# Side-chain swaps in a nanobody against a Brachyspira MgtE-domain protein

The target was a Brachyspira protein containing a magnesium transporter MgtE N-terminal domain, and the sequence used may cover just one domain.

Target: MLKELLLPEIEDLIEQNQWEDISEILSLWQEAETADLITSIKKNEDKINIFKTLPKEYSIKVFPELVSIDQEHIIESMTDDEKKRIT

Starting nanobody: QVQLVESGGGLVQAGGSLRLSCAASERLSSILIMGWFRQAPGKEREFVAAIGRRRDRTDYADSVKGRFTISRDNNKNTISLQMNSLKPEDTAVYYCAALGRSTPSLSDEDSYHWGQGTQVTVSS

Backbone model:
Amino acid sequence: MLKELLLPEIEDLIEQNQWEDISEILSLWQEAETADLITSIKKNEDKINIFKTLPKEYSIKVFPELVSIDQEHIIESMTDDEKKRIT
Amino acid sequence: QVQLVESGGGLVQAGGSLRLSCAASERLSSILIMGWFRQAPGKEREFVAAIGRRRDRTDYADSVKGRFTISRDNNKNTISLQMNSLKPEDTAVYYCAALGRSTPSLSDEDSYHWGQGTQVTVSS
């Protein structure tokens, strides 16, 4: 399946610090698909970086699709002003 | 949008070999994943092989493992499918497909970029 190679390709972009490229790719997907990808990322720092690079209106829709532990890690990384945007 | 053009199809006897090529209108480095699908008459389209941006990042359907090899040539802006030990069951239209940066849904294969297909016929 083409999609089975997707996670390794995204991990390469992470390793190359290509965060805007990742954001452009993911922001076209259904929000649940982006949430599922974030679940598959191993490092919490990378999950946070991906989420924070997403377009604001899109990220508001992705957040409720995330699993609870990922929501917690992302919230812990945010300022009070950032938290208001996703609630 | 990415345009894909397949070539290399034809008629071959069982046990023979063919090499398919797929040319892309955009640089391959901007395309995350490319691959081959096939469709026999009266059957659903099925996955054959995929390759990522790295040439060692490949996946194959069980039915073709060990017989088919997908490869990527960024200089020629093509992917290829080397098909060895061909069987009558391999008879199909072979389609090139790409999952690019502008693909709107990962779960909807119809939203992938597709070529027009090339016929492969394996006679017994």

The site was mostly helical. It combined a hydrophobic patch (Leu2, Leu5, Leu6, Ile25, Trp29) with acidic residues, including Glu4, Glu9, Asp12, Asp21 and Glu33.

All structures and binding outcomes here were predicted, and none has experimental support. Each round modified the baseline, the best design so far. Numbering is sequential along each chain, with no antibody scheme.

## Round 1: Leu106→Pro

With Leu106→Pro in the binder, predicted binding went up. The proline kept leucine's packing on target Leu6 and Trp29 and added Glu33. Nearby, binder Thr103 gained a backbone hydrogen bond to Trp29. Proline's ring restricts the backbone and may have steadied CDR3 against the target. The swap entered the baseline.

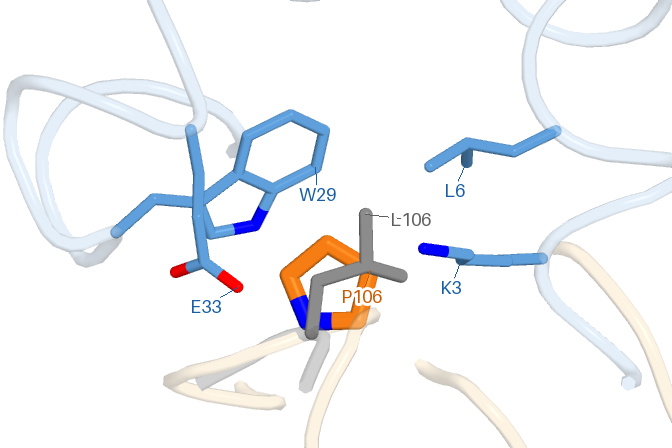
Leu106→Pro beside Lys3, Leu6, Trp29 and Glu33, with the old side chain gray, the new one orange and target residues blue. Here and below, any dashes link polar atoms that lie close in one sampled model; some don't hold up in repeat predictions, and the text doesn't count them.

## Round 2: Leu99→Glu

Leu99→Glu gave what was predicted to be a far worse binder. Leucine had packed on target Leu2, whereas glutamate only grazed Leu2 and Leu6, and binder Thr103 lost its bond to Trp29. A carboxylate was probably costly among these hydrophobic side chains. Leu99 stayed.

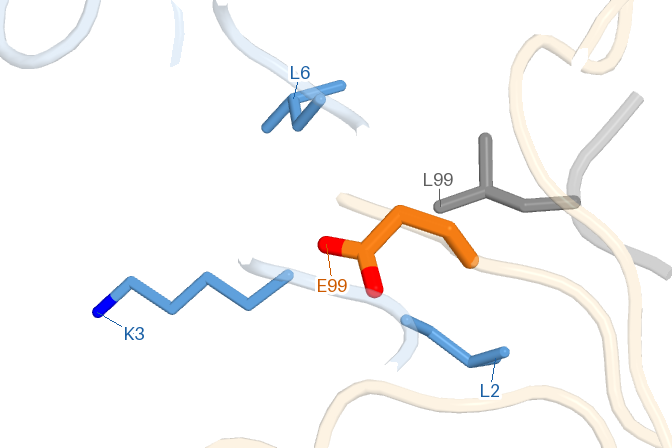
Leu99→Glu with target Leu2, Lys3 and Leu6.

## Round 3: Leu99→Phe

Next came Leu99→Phe, which helped predicted binding. Packing at this CDR3 position moved from target Leu2 to Leu6 and Trp29, while binder Ala50 picked up Leu2. The larger aromatic side chain seemed to fill the hydrophobic patch better. Phe99 joined the baseline.

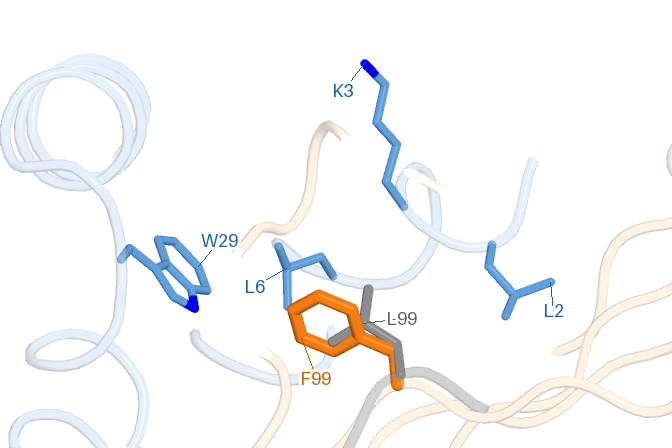
Leu99→Phe with target Leu2, Lys3, Leu6 and Trp29.

## Round 4: Asp59→Glu

The consequence of Asp59→Glu was essentially preserved binding in the model. Aspartate had only brushed target Met1, Glu4 and Leu5. The longer glutamate packed on Leu5 but brought its negative charge near Glu4, so the effects may have cancelled. Asp59 was retained.

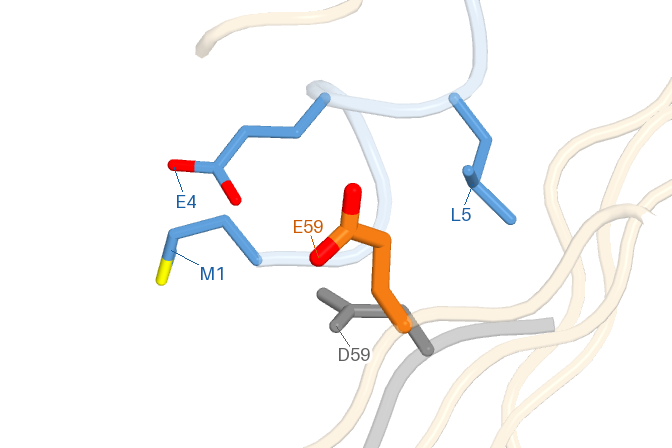
Asp59→Glu with target Met1, Glu4 and Leu5.

## Round 5: Leu32→Phe + Arg57→Lys + Pro104→Thr

Carrying Leu32→Phe + Arg57→Lys + Pro104→Thr, the binder was expected to bind much less readily. Arg57 had packed on target Leu5 and Pro8 and formed salt bridges with Glu9 and Asp12; lysine kept only the Asp12 bridge. Phe32 added packing on Glu9, and position 104 remained peripheral. Losing arginine's broad, branched head was a plausible cause, though not isolated. The baseline stood.

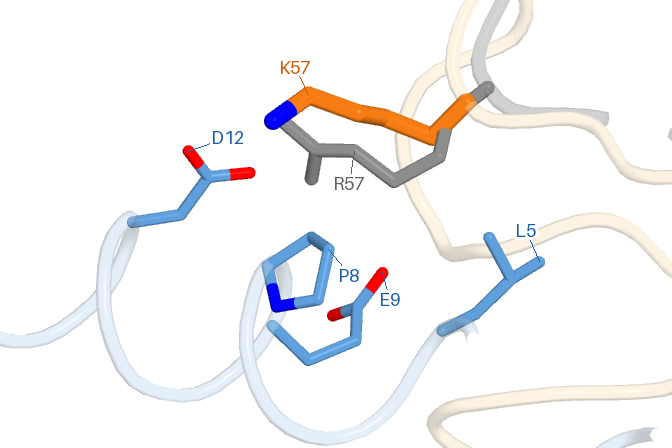
Arg57→Lys with target Leu5, Pro8, Glu9 and Asp12.

## Round 6: Ile33→Leu + Arg54→Phe + Thr58→Asn

Versus the baseline, Ile33→Leu + Arg54→Phe + Thr58→Asn was predicted to bind worse. Leu33 still met target Leu2, Leu5 and Leu6, and position 58 hardly touched the target either way. Phe54 traded a salt bridge with Asp12 for packing on Asp12, Leu13 and Gln16 and a backbone hydrogen bond to Glu9. That acidic edge may prefer a positive charge, but the swaps could not be separated. None was kept.

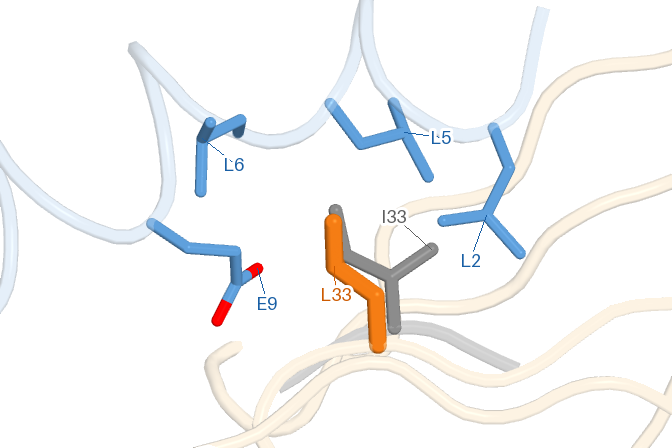
Ile33→Leu with target Leu2, Leu5, Leu6 and Glu9.

## Round 7: Ser107→Thr

When Ser107→Thr was made, computed binding stayed about level. Both hydroxyl-bearing residues hydrogen-bonded to target Glu33, and the extra methyl group apparently added little. The baseline kept serine.

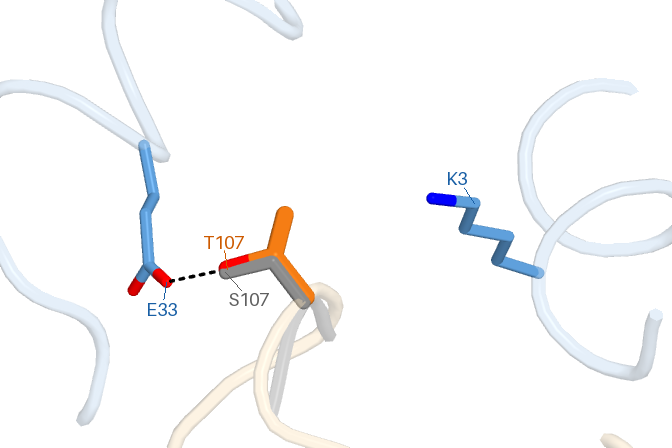
Ser107→Thr with target Lys3 and Glu33.

## Round 8: Ile33→Leu + Gly35→Ile + Ser102→Ala

Ile33→Leu + Gly35→Ile + Ser102→Ala yielded a worse binder by prediction. Ile35 reached target Leu2, but binder Phe37 and Ala50 lost it, and position 33 kept only Leu5 of its three leucine partners. Position 102 remained marginal. Added bulk at 35 may have crowded out its neighbors, although Leu33 could also have contributed. The set was dropped.

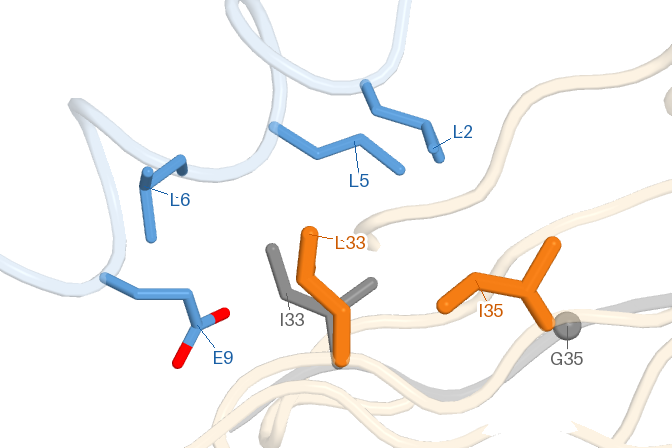
Ile33→Leu and Gly35→Ile with target Leu2, Leu5, Leu6 and Glu9.

## Round 9: Ile51→Gln + Arg53→Gly + Gly100→Leu

Next came Ile51→Gln + Arg53→Gly + Gly100→Leu, which improved predicted binding. Gly53 gave up arginine's packing on target Glu9 but preserved the backbone hydrogen bond. Position 51 still only skimmed Leu5, and position 100 still had no stable contact. Elsewhere, binder Phe99 added Leu2 and Ser107 gained a backbone bond to Glu33. The swaps' own contacts did not explain the gain, so the loops may have settled differently. All three entered the baseline.

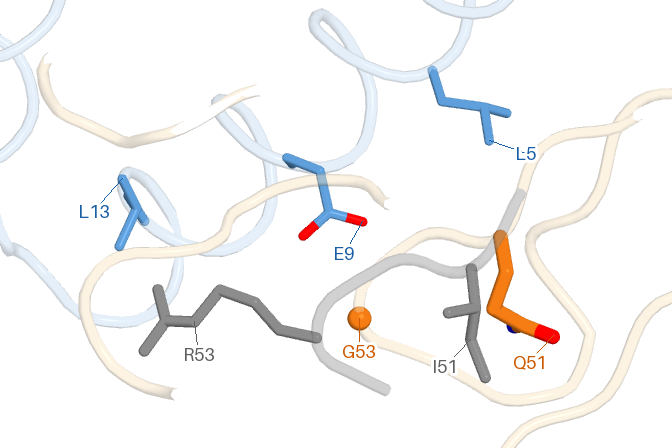
Arg53→Gly and Ile51→Gln with target Leu5, Glu9 and Leu13.

## Round 10: Gly52→Ser + Phe99→Leu + Asp110→Glu

The consequence of Gly52→Ser + Phe99→Leu + Asp110→Glu was greatly weakened binding in the model. Leu99 held target Leu2 and Leu6 but lost Trp29. Ser52 hydrogen-bonded to Glu9 while binder Gly53 lost its own bond there, and position 110 made no lasting contact. Removing the aromatic ring probably contributed, in line with round 3. The baseline was unchanged.

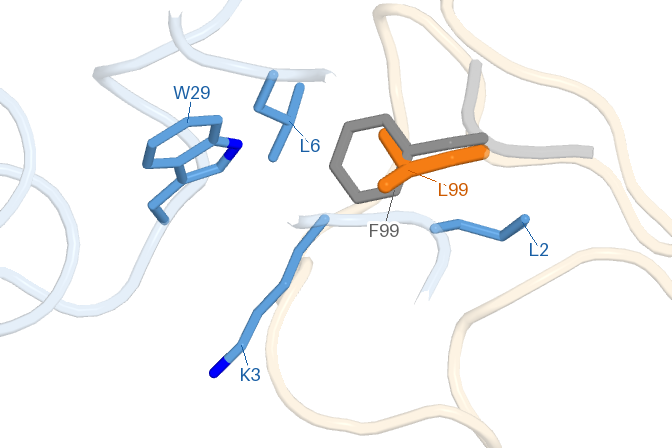
Phe99→Leu with target Leu2, Lys3, Leu6 and Trp29.

## Round 11: Ala50→Thr

Carrying Ala50→Thr, the binder was expected to bind far less readily. Alanine had packed on target Leu2, but threonine met Leu5 instead. Binder Ile33 lost Leu2 and Leu6, and Phe47 also moved from Leu2 to Leu5. A larger, partly polar side chain seemed to disturb this close hydrophobic fit. Ala50 stayed.

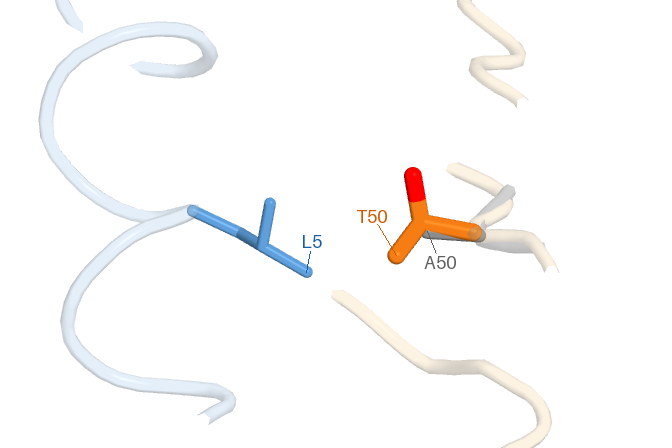
Ala50→Thr beside target Leu5, with the old binder laid onto the new pose.

## Round 12: Ile33→Pro

Against the baseline, Ile33→Pro was predicted to bind far worse. Isoleucine had packed on target Leu2, Leu5 and Leu6; with proline, the model found no reliable placement for the binder. Proline has less reach and lacks a backbone NH, so it may have both removed packing and distorted the end of CDR1. Ile33 was retained.

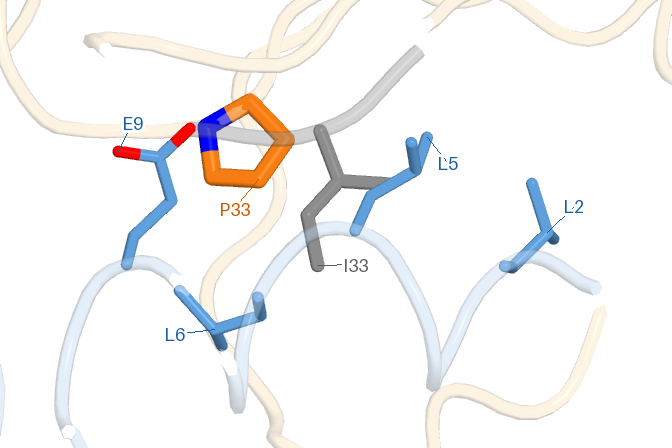
Ile33→Pro with target Leu2, Leu5, Leu6 and Glu9.

## Round 13: Phe99→Leu + Ser102→Ala + Asp108→Glu

With Phe99→Leu + Ser102→Ala + Asp108→Glu, predicted binding fell sharply. The binder shifted on the target, and Leu99 merely grazed Leu6 where phenylalanine had packed on Leu2, Leu6 and Trp29. Binder Ile33 and Phe37 also lost Leu2, while Ala102 and Glu108 made only faint contact. Phe99 may have anchored the pose, though the other swaps could share responsibility. None was carried forward.

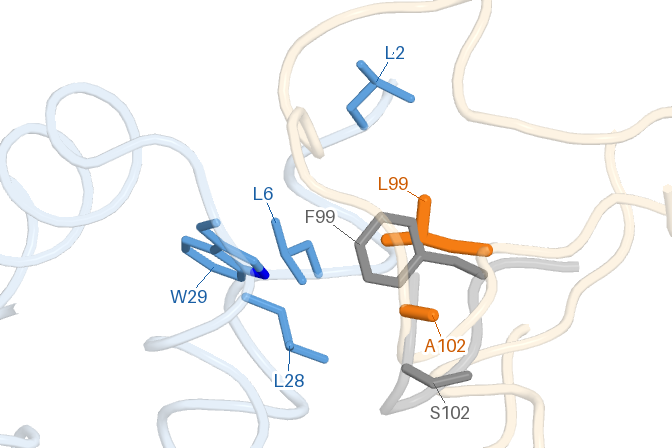
Phe99→Leu and Ser102→Ala with target Leu2, Leu6, Leu28 and Trp29.

## Round 14: Arg57→His + Phe99→Leu + Ser105→Lys

Arg57→His + Phe99→Leu + Ser105→Lys gave what was modelled as a much worse binder. Histidine, usually uncharged, hydrogen-bonded to target Glu9 but lost the salt bridges to Glu9 and Asp12. Leu99 again missed Trp29, and Lys105 exchanged a hydrogen bond to Glu33 for packing on Gln30. Any of these losses could have mattered. The baseline stood.

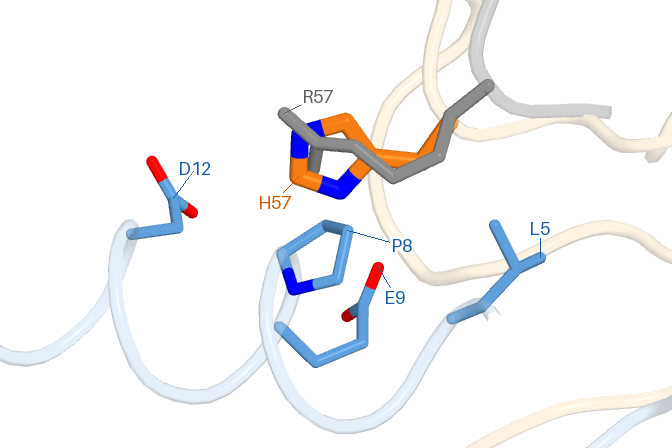
Arg57→His with target Leu5, Pro8, Glu9 and Asp12.

## Round 15: Asp59→Ala

Next came Asp59→Ala, which left predicted binding about the same. In this baseline, aspartate packed on target Leu5 and hydrogen-bonded to the Met1 backbone, but lay near the like-charged Glu4. Alanine packed on Glu4 and Leu5, shedding both the bond and the repulsion in what was perhaps an even trade. Asp59 stayed.

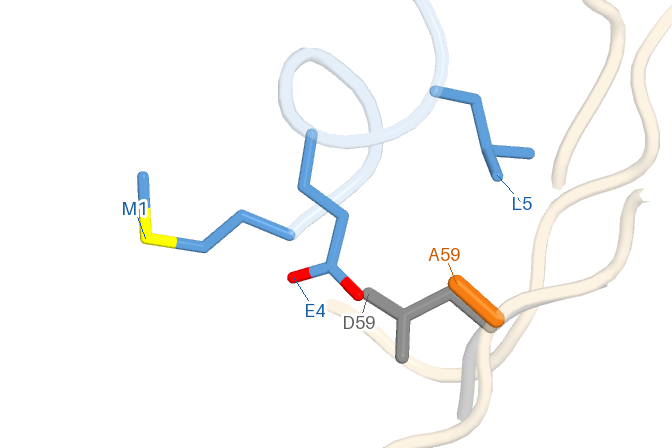
Asp59→Ala with target Met1, Glu4 and Leu5.

## Round 16: Gly53→Lys + Asp59→Ile + Arg101→Ile

The consequence of Gly53→Lys + Asp59→Ile + Arg101→Ile was weakened predicted binding. Lys53 kept the backbone bond to target Glu9 and added packing there, while Ile59 packed on Met1 and Leu5 without aspartate's hydrogen bond. Ile101 packed on Glu24 and Ile25 but lost the salt bridge to Asp21. That bridge was a plausible culprit, though untested alone. The set was dropped.

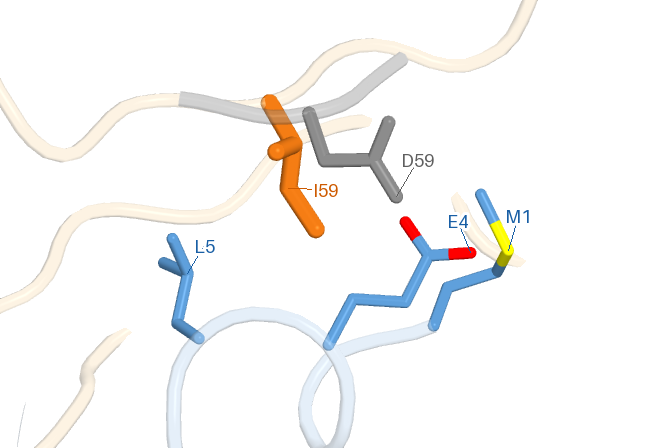
Asp59→Ile with target Met1, Glu4 and Leu5.

## The resulting design

The best design came from round 9 and carried Ile51→Gln + Arg53→Gly + Leu99→Phe + Gly100→Leu + Leu106→Pro. It was predicted to bind far better than the start, with a confidently modelled interface.

Final nanobody: QVQLVESGGGLVQAGGSLRLSCAASERLSSILIMGWFRQAPGKEREFVAAQGGRRDRTDYADSVKGRFTISRDNNKNTISLQMNSLKPEDTAVYYCAAFLRSTPSPSDEDSYHWGQGTQVTVSS

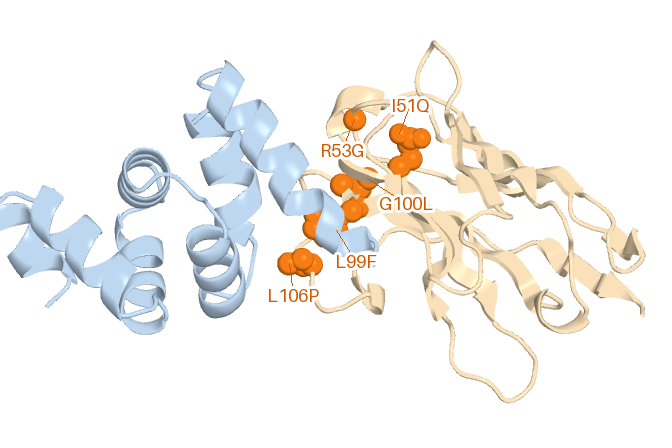
The whole final complex, with the target pale blue, the binder pale orange and side chains differing from the start as orange spheres.

## What the target wants from a binder

The predictions favored close hydrophobic packing on target Leu2, Leu5, Leu6 and Trp29. On the binder, that meant aromatic Phe99, branched Ile33, small Ala50 and rigid Pro106, supported by Phe37, Phe47 and Tyr112 around Leu2.

At the acidic rim, they favored designs keeping binder Arg57 against Glu9 and Asp12, Arg54 against Asp12 and Glu15, and Arg101 against Asp21, although these arginines were only replaced in combinations. Binder Ser105 and Ser107 supplied hydrogen bonds to Glu33, and Gly53 bonded to Glu9 through its backbone alone. Position 107 tolerated threonine, and position 59 accepted glutamate or alanine.

The predictions argued most clearly against a negative charge or a return to leucine at binder position 99, threonine at 50 and proline at 33. Combinations containing Leu33 or Ile35 were also disfavored, with the individual causes less certain.